Side-chain replacements in an antibody Fv modelled against tick Protein C10

The starting design is an antibody Fv that sits against a largely helical surface of Protein C10 from ticks (Ixodoidea).

Target: MSASICFKENFNSEKAKGALEDILAAFEHPENYARVQNAKDVAGNDMLKHMQVVFPLLTQIKMEVIENYGFTPDGEGVLQFAQLIRQLEREHPDVARLNAELRAQFIPPMVPPSLPDH

Starting design: VH: QVQLVESGGGVVRPGRSLRLSCAASGFIFSGYEMNWVRQAPGKGLEWVAYIDHPLGNKYYRDSVKGRFTISRDDSKNTLYLQMNSLRTEDTAVYYCARDDEIDDEDDDLIPVLLVWGLGTTVTVSS VL: DIVMTQSPLSLSVTPGEPASISCRSSQSVNPFVPDSSLDWYLQKPGHSPQLLIYLISKRFSGVPDRFSGSGSGTEYTLKISRVEAEDVGVYYCMQRFLVWVTFGQGTKLEIK

Predicted complex (target, then binder):
Amino acid sequence: MSASICFKENFNSEKAKGALEDILAAFEHPENYARVQNAKDVAGNDMLKHMQVVFPLLTQIKMEVIENYGFTPDGEGVLQFAQLIRQLEREHPDVARLNAELRAQFIPPMVPPSLPDH
Amino acid sequence: QVQLVESGGGVVRPGRSLRLSCAASGFIFSGYEMNWVRQAPGKGLEWVAYIDHPLGNKYYRDSVKGRFTISRDDSKNTLYLQMNSLRTEDTAVYYCARDDEIDDEDDDLIPVLLVWGLGTTVTVSS
Amino acid sequence: DIVMTQSPLSLSVTPGEPASISCRSSQSVNPFVPDSSLDWYLQKPGHSPQLLIYLISKRFSGVPDRFSGSGSGTEYTLKISRVEAEDVGVYYCMQRFLVWVTFGQGTKLEIK
């Protein structure tokens, strides 16, 4: 679809920041919160459970948000969004920070080798 | 020229510690996620650890959790692996690897481990 | 926990003859989602690994067209149409999902 080329030219760091913030906020929104927390609780630190339970849920919520920014709400739209974010983050520290926060939502938290006692 | 050079390997007894370094040059180090991958003698490749940017989130294979710590100093363009409580099964050549992306002709960015160091050898024996 | 199983683990080939290496995942993988891939690496004797094939079937820049990759689901294959002496080494398939990277055990290719 030629529309994806137009989105690349019009999708700037301000829109990227807004989209990333909206995605993160959507995970905390009352209509999603219980499902998101339950999925993460079921998956724990297990990679396969994250692939099966957490990833599809968070991706579906992400699709719904990026549709408001002109991306198709499917796998192609998610890939195009991810590509544009990766291009922007190299020159825009706030986009990079928000994308790292988003990526961390998909990945189980690491228990540190020694818990902080400071 | 893009380069990764590991150092800090050596021979140690079980239970001791080592710190590996990976010196990066020829690219903006702070803009890349980084990995450690190891290879035991006569064995295959085994992913060990990953660190992202800019938050520095760290991820490990299960067998090294609690013993190894990946870290980075972006001001020195250096990646580290602190290895504590070393075991004989940790004996390996340790590579650092840059997390790269290939810009495919369909505008997809495909993650790959494209740039590797030459490796540094860690031997844990009694 | 995804396990990547390569077959054969060792291969001895007459120069000019074809070679085929398979890689099986313990679960179906989908490398066409963000931050995912299914790749093939070659480690030549005394060297660090080098990328050959990414995203199942795409040849990295400079890789000869005698190398090809294919597969889907749980089954993936690397083929070399005509093995040359420079092709000796250990071949690894590699699966990536987000930050997790899993290598196959490797297949050692030797010349008869």

All structures and binding effects here are a prediction model's presumably reasonable estimates, not measurements. Numbering runs sequentially along each chain; HC and LC mark the antibody's heavy and light chains, and unlabelled residues belong to the target.

CDR-L3 covers a hydrophobic patch comprising Met47, Met51, Phe55, Phe106, Ile107 and Pro108, with CDR-L1 alongside. CDR-H2 lies against the helix bearing Ala96 and Ala100, while CDR-H3 meets a polar stretch from Gln83 to Arg90. Each variant is made from and compared with the current lead, initially this design.

The HC Y32F replacement is predicted to be neutral for affinity. HC Tyr32 only grazes Arg90, and phenylalanine makes no lasting contact, suggesting that the hydroxyl contributes little.

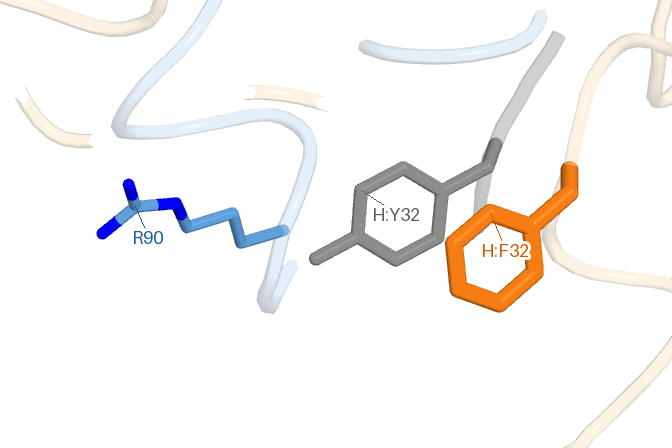
HC Y32F beside target Arg90, with the old side chain gray, the new one orange and the target blue. Here and below, any dashes link polar atoms that lie close in one sampled model; the text goes by what most predictions agree on, which may be fewer bonds.

With LC L98G, predicted binding drops. LC Leu98 rests against Phe55, Phe106 and Ile107, whereas the glycine variant cannot be placed reliably. Removing the side chain probably leaves a hydrophobic gap and loosens the loop.

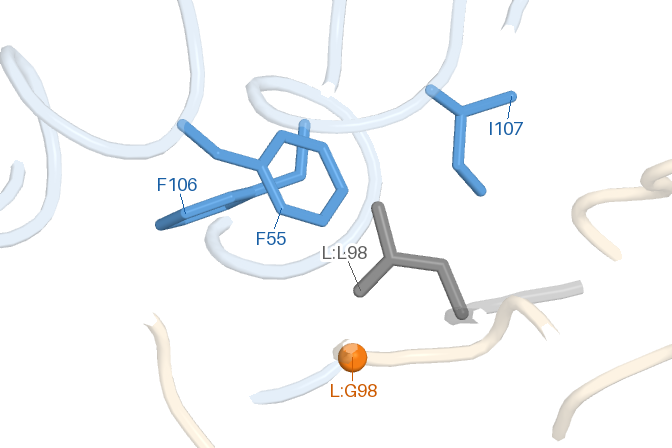
LC L98G with target Phe55, Phe106 and Ile107.

The computed binding call for HC H53K + LC V33S is a loss. Originally, HC His53 brushes Ala100 and LC Val33 contacts Phe55; afterwards, the binding geometry is uncertain. Neither replacement can be singled out as the cause.

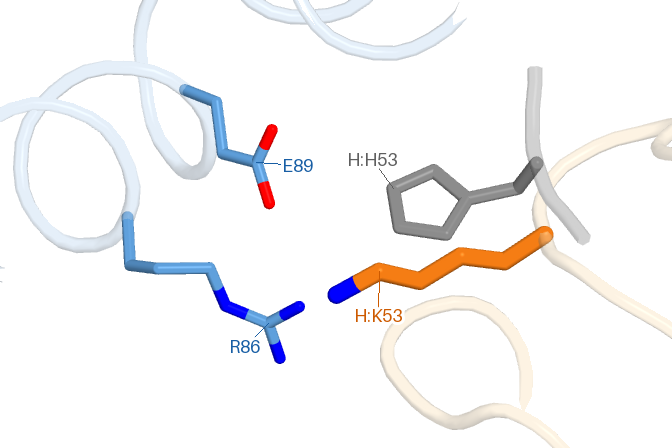
HC H53K with target Arg86 and Glu89.

For HC E33Q + HC L55K, the result is much poorer predicted binding. Glutamine removes a negative charge near Glu89, which might be expected to help, but lysine replaces a leucine lying against Ala100 and Glu101. Lost hydrophobic packing is a plausible cause, although no dependable pose emerges and the two effects cannot be separated.

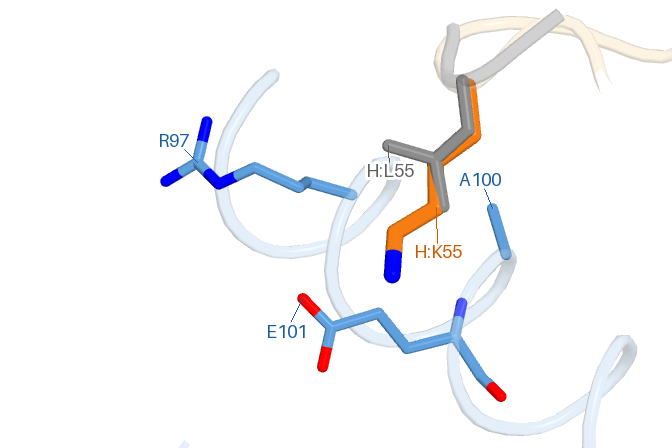
HC L55K superimposed on the earlier pose, with target Arg97, Ala100 and Glu101.

Modelled binding after HC G31S is on par with that of the current lead. A glancing contact with Arg90 disappears, as does the contact between HC Pro54 and Arg97, apparently at little cost. The starting design remains the lead.

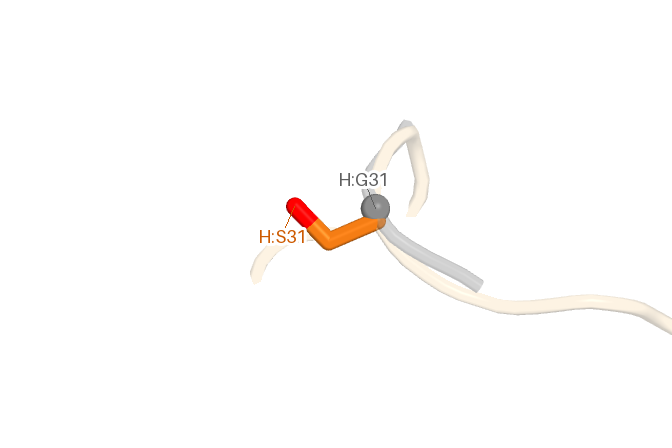
HC G31S, with the old binder overlaid on the new pose and no target residue near enough to show.

The HC P54I replacement enhances predicted affinity and is carried forward. Isoleucine keeps proline's contacts with Ala96 and Arg97 and also reaches Ala100, so its branched side chain may better fill the space over these small alanines. Elsewhere, LC Asp35 gains a salt bridge to Arg103, LC Phe32 meets Glu76, and HC Glu33 no longer sits near Glu89. Arg90 loses its salt bridge with HC Glu101 but gains contact with HC Leu109. The benefit may therefore extend beyond local packing.

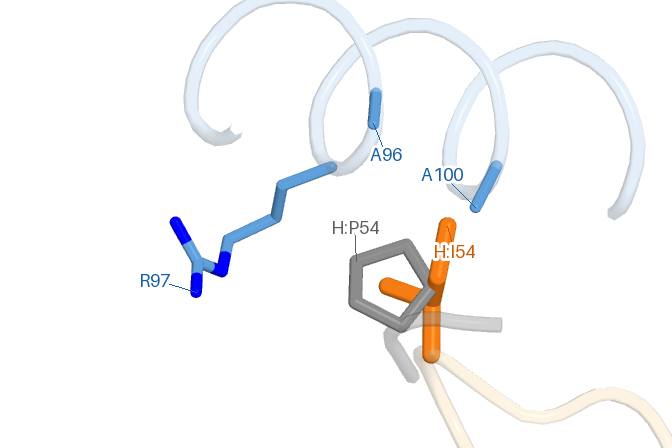
HC P54I with target Ala96, Arg97 and Ala100.

With LC W100F, binding holds steady in the model. The smaller ring retains Met47 and Ile107 while giving up Pro108, suggesting that one ring supplies the useful packing. The lead keeps tryptophan.

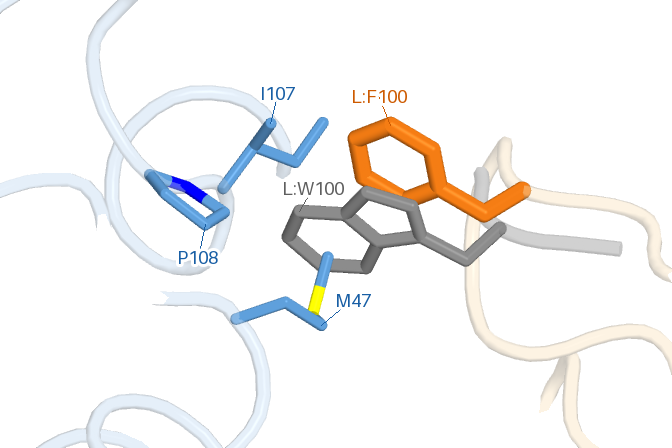
LC W100F with target Met47, Ile107 and Pro108.

The binding prediction for HC I54Y + LC F97R is a large loss. The isoleucine had fitted against Ala96, Arg97 and Ala100, and the phenylalanine against Met51 and Phe55; the variant has no well-defined placement. Tyrosine may crowd the helix, arginine may bury a charge in the hydrophobic patch, or both may contribute.

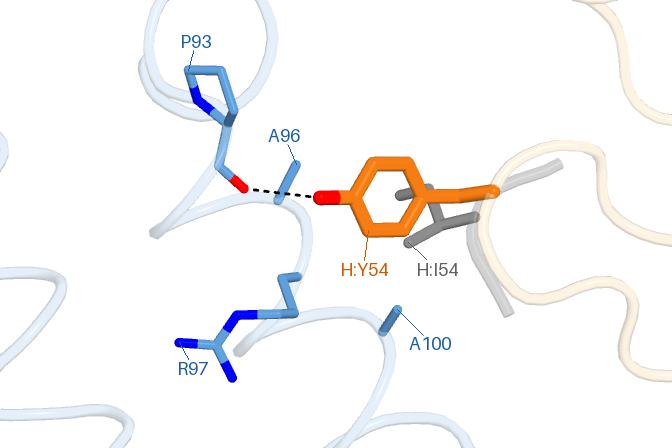
HC I54Y with target Pro93, Ala96, Arg97 and Ala100.

For HC I28T + HC D108G, the outcome is improved predicted binding, and both replacements enter the current lead. HC position 28 has no stable target contact with either side chain, while glycine only skims Gln83, against which HC Asp108 had rested. These contacts do not explain the gain. Greater flexibility or less charge in the acidic CDR-H3 could matter, but neither replacement is tested alone.

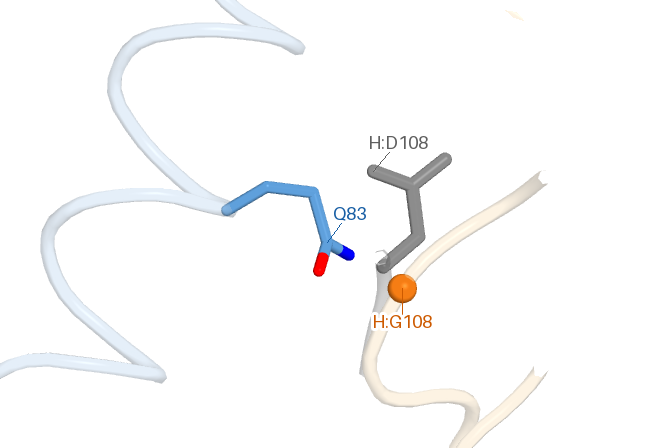
HC D108G with target Gln83.

Predicted binding after LC F97Y is worse than that of the current lead. Tyrosine still contacts Met51 and Phe55, and LC Phe32 gains Leu79, so lost contacts are not the explanation. The added hydroxyl may be costly to strip of water in these nonpolar surroundings.

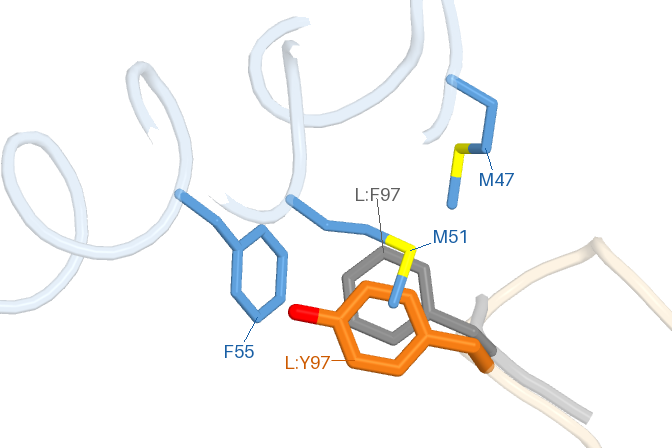
LC F97Y with target Met47, Met51 and Phe55.

The HC L55K + LC P34E replacements sharply reduce predicted affinity. Lysine abandons leucine's contacts with Ala100 and Glu101. Glutamate keeps Ala82 and forms a salt bridge with Lys62, but loses Val78. The antibody also shifts, separating HC Ile54 from Ala96 and Arg97 and breaking the backbone hydrogen bond between HC Leu109 and Gln83. Both variants containing HC L55K fare badly, which casts suspicion on it without isolating it.

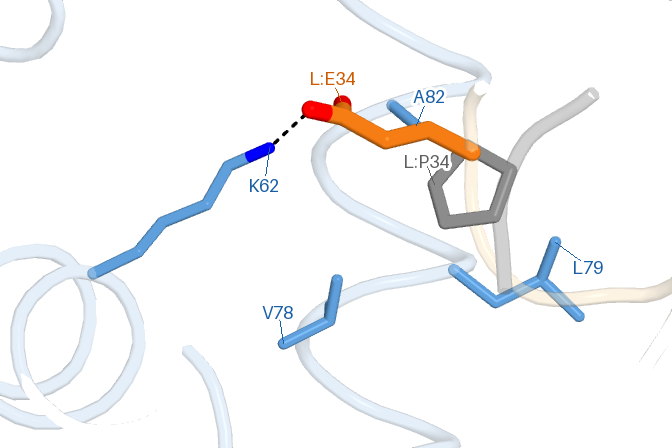
LC P34E with target Lys62, Val78, Leu79 and Ala82.

With HC D106E + HC L109Y, modelled binding stays about level, and the lead is unchanged. Neither acidic residue at HC position 106 engages the target steadily. Tyrosine preserves leucine's contacts with Gln83, Arg86, Gln87 and Arg90 and adds a backbone hydrogen bond to Arg86. However, HC Glu101 now approaches Glu89, and their repulsion may offset any benefit.

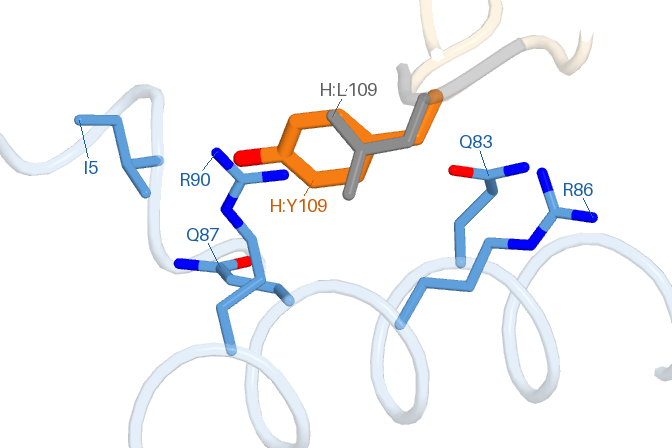
HC L109Y with target Ile5, Gln83, Arg86, Gln87 and Arg90.

The computed call for HC D107S + LC F32T is a large loss of binding. Serine, like aspartate, makes only marginal contact with Gln83. Threonine keeps phenylalanine's contact with Gly75 but not Glu76, and HC Leu109 loses its backbone hydrogen bond to Gln83. Reduced coverage by CDR-L1 and a disturbed CDR-H3 are both possible causes.

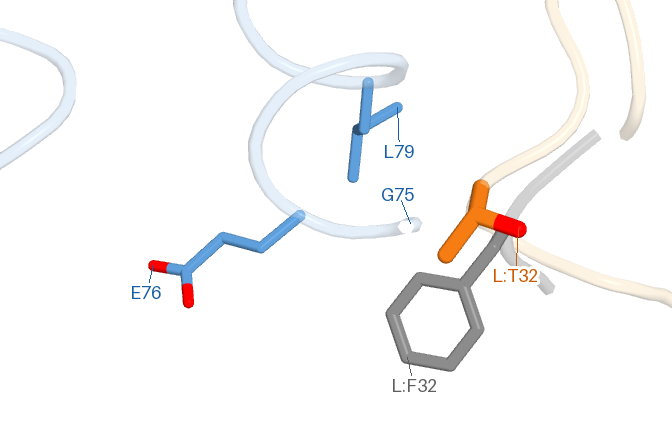
LC F32T with target Gly75, Glu76 and Leu79.

For HC G108F + LC F32Y, the result is poorer predicted binding. The new HC phenylalanine lies more fully against Gln83 than glycine did, but HC Leu109 loses Gln87, and the LC tyrosine keeps Gly75 without Glu76. Added bulk in CDR-H3 or the hydroxyl in CDR-L1 may impair the fit.

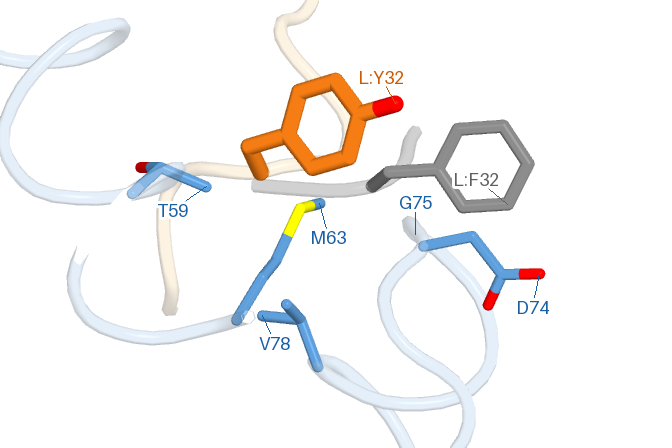
LC F32Y, with the old binder overlaid on the new pose, beside target Thr59, Met63, Asp74, Gly75 and Val78.

Binding after HC D107T is expected to be weaker than that of the current lead. A faint contact with Gln83 becomes a backbone hydrogen bond, so the contacts leave the decline unexplained. Aspartate's charge or its influence on loop shape may be useful.

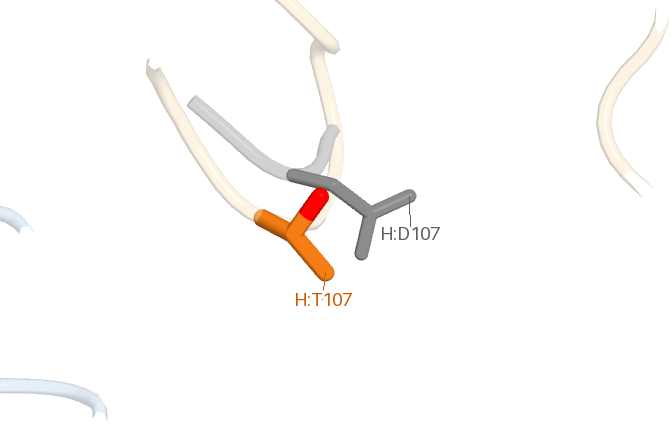
HC D107T, with no target residue near enough to show.

The LC V33D replacement enhances predicted affinity and is retained. Aspartate contacts Phe55 as valine did, and LC Asn30 and LC Phe32 now join it there. HC Leu109 gains a backbone hydrogen bond to Arg86, while HC Glu101 loses its salt bridge to that residue and LC Phe32 leaves Glu76. Because a carboxylate is an unlikely partner for a phenyl ring, the gain may come from the surrounding loop settling differently.

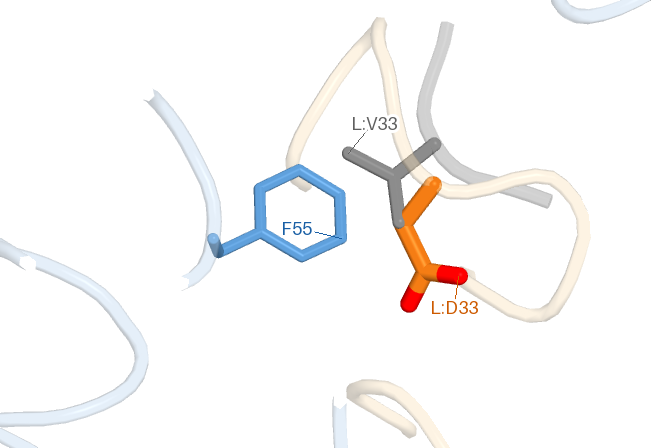
LC V33D with target Phe55.

The best design overall carries HC I28T + HC P54I + HC D108G + LC V33D. Its interface is modelled with confidence, and it is predicted to bind far better than the starting design.

Final design: VH: QVQLVESGGGVVRPGRSLRLSCAASGFTFSGYEMNWVRQAPGKGLEWVAYIDHILGNKYYRDSVKGRFTISRDDSKNTLYLQMNSLRTEDTAVYYCARDDEIDDEDDGLIPVLLVWGLGTTVTVSS VL: DIVMTQSPLSLSVTPGEPASISCRSSQSVNPFDPDSSLDWYLQKPGHSPQLLIYLISKRFSGVPDRFSGSGSGTEYTLKISRVEAEDVGVYYCMQRFLVWVTFGQGTKLEIK

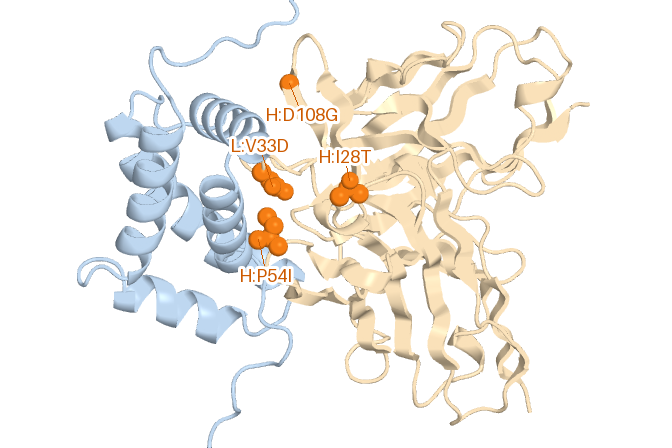
The final complex, with the target pale blue, the antibody pale orange and side chains that differ from the start as orange spheres.

The predictions favor a binder that covers the target's hydrophobic patch with nonpolar CDR-L3 side chains: LC Phe97, LC Leu98 and either tryptophan or phenylalanine at LC position 100. Along the Ala96 to Glu101 helix, they favor aliphatic residues, namely HC Ile54 and, less certainly, HC Leu55. In the preferred CDR-L1, LC Phe32 and LC Asp33 gather at Phe55, LC Pro34 meets Leu79 and Ala82, and LC Asp35 pairs with Arg86 and Arg103. CDR-H3 does best with HC Asp107, possibly helped by HC Gly108, and with leucine or tyrosine at HC position 109 keeping its backbone bonded to Gln83.

The predictions disfavor removing the side chain at LC position 98, adding a hydroxyl at LC position 97 and placing threonine at HC position 107. Paired replacements also suggest avoiding positive charge at HC position 55 and LC position 97, and leaving LC Phe32 intact. A new salt bridge or hydrogen bond does not by itself ensure better predicted binding.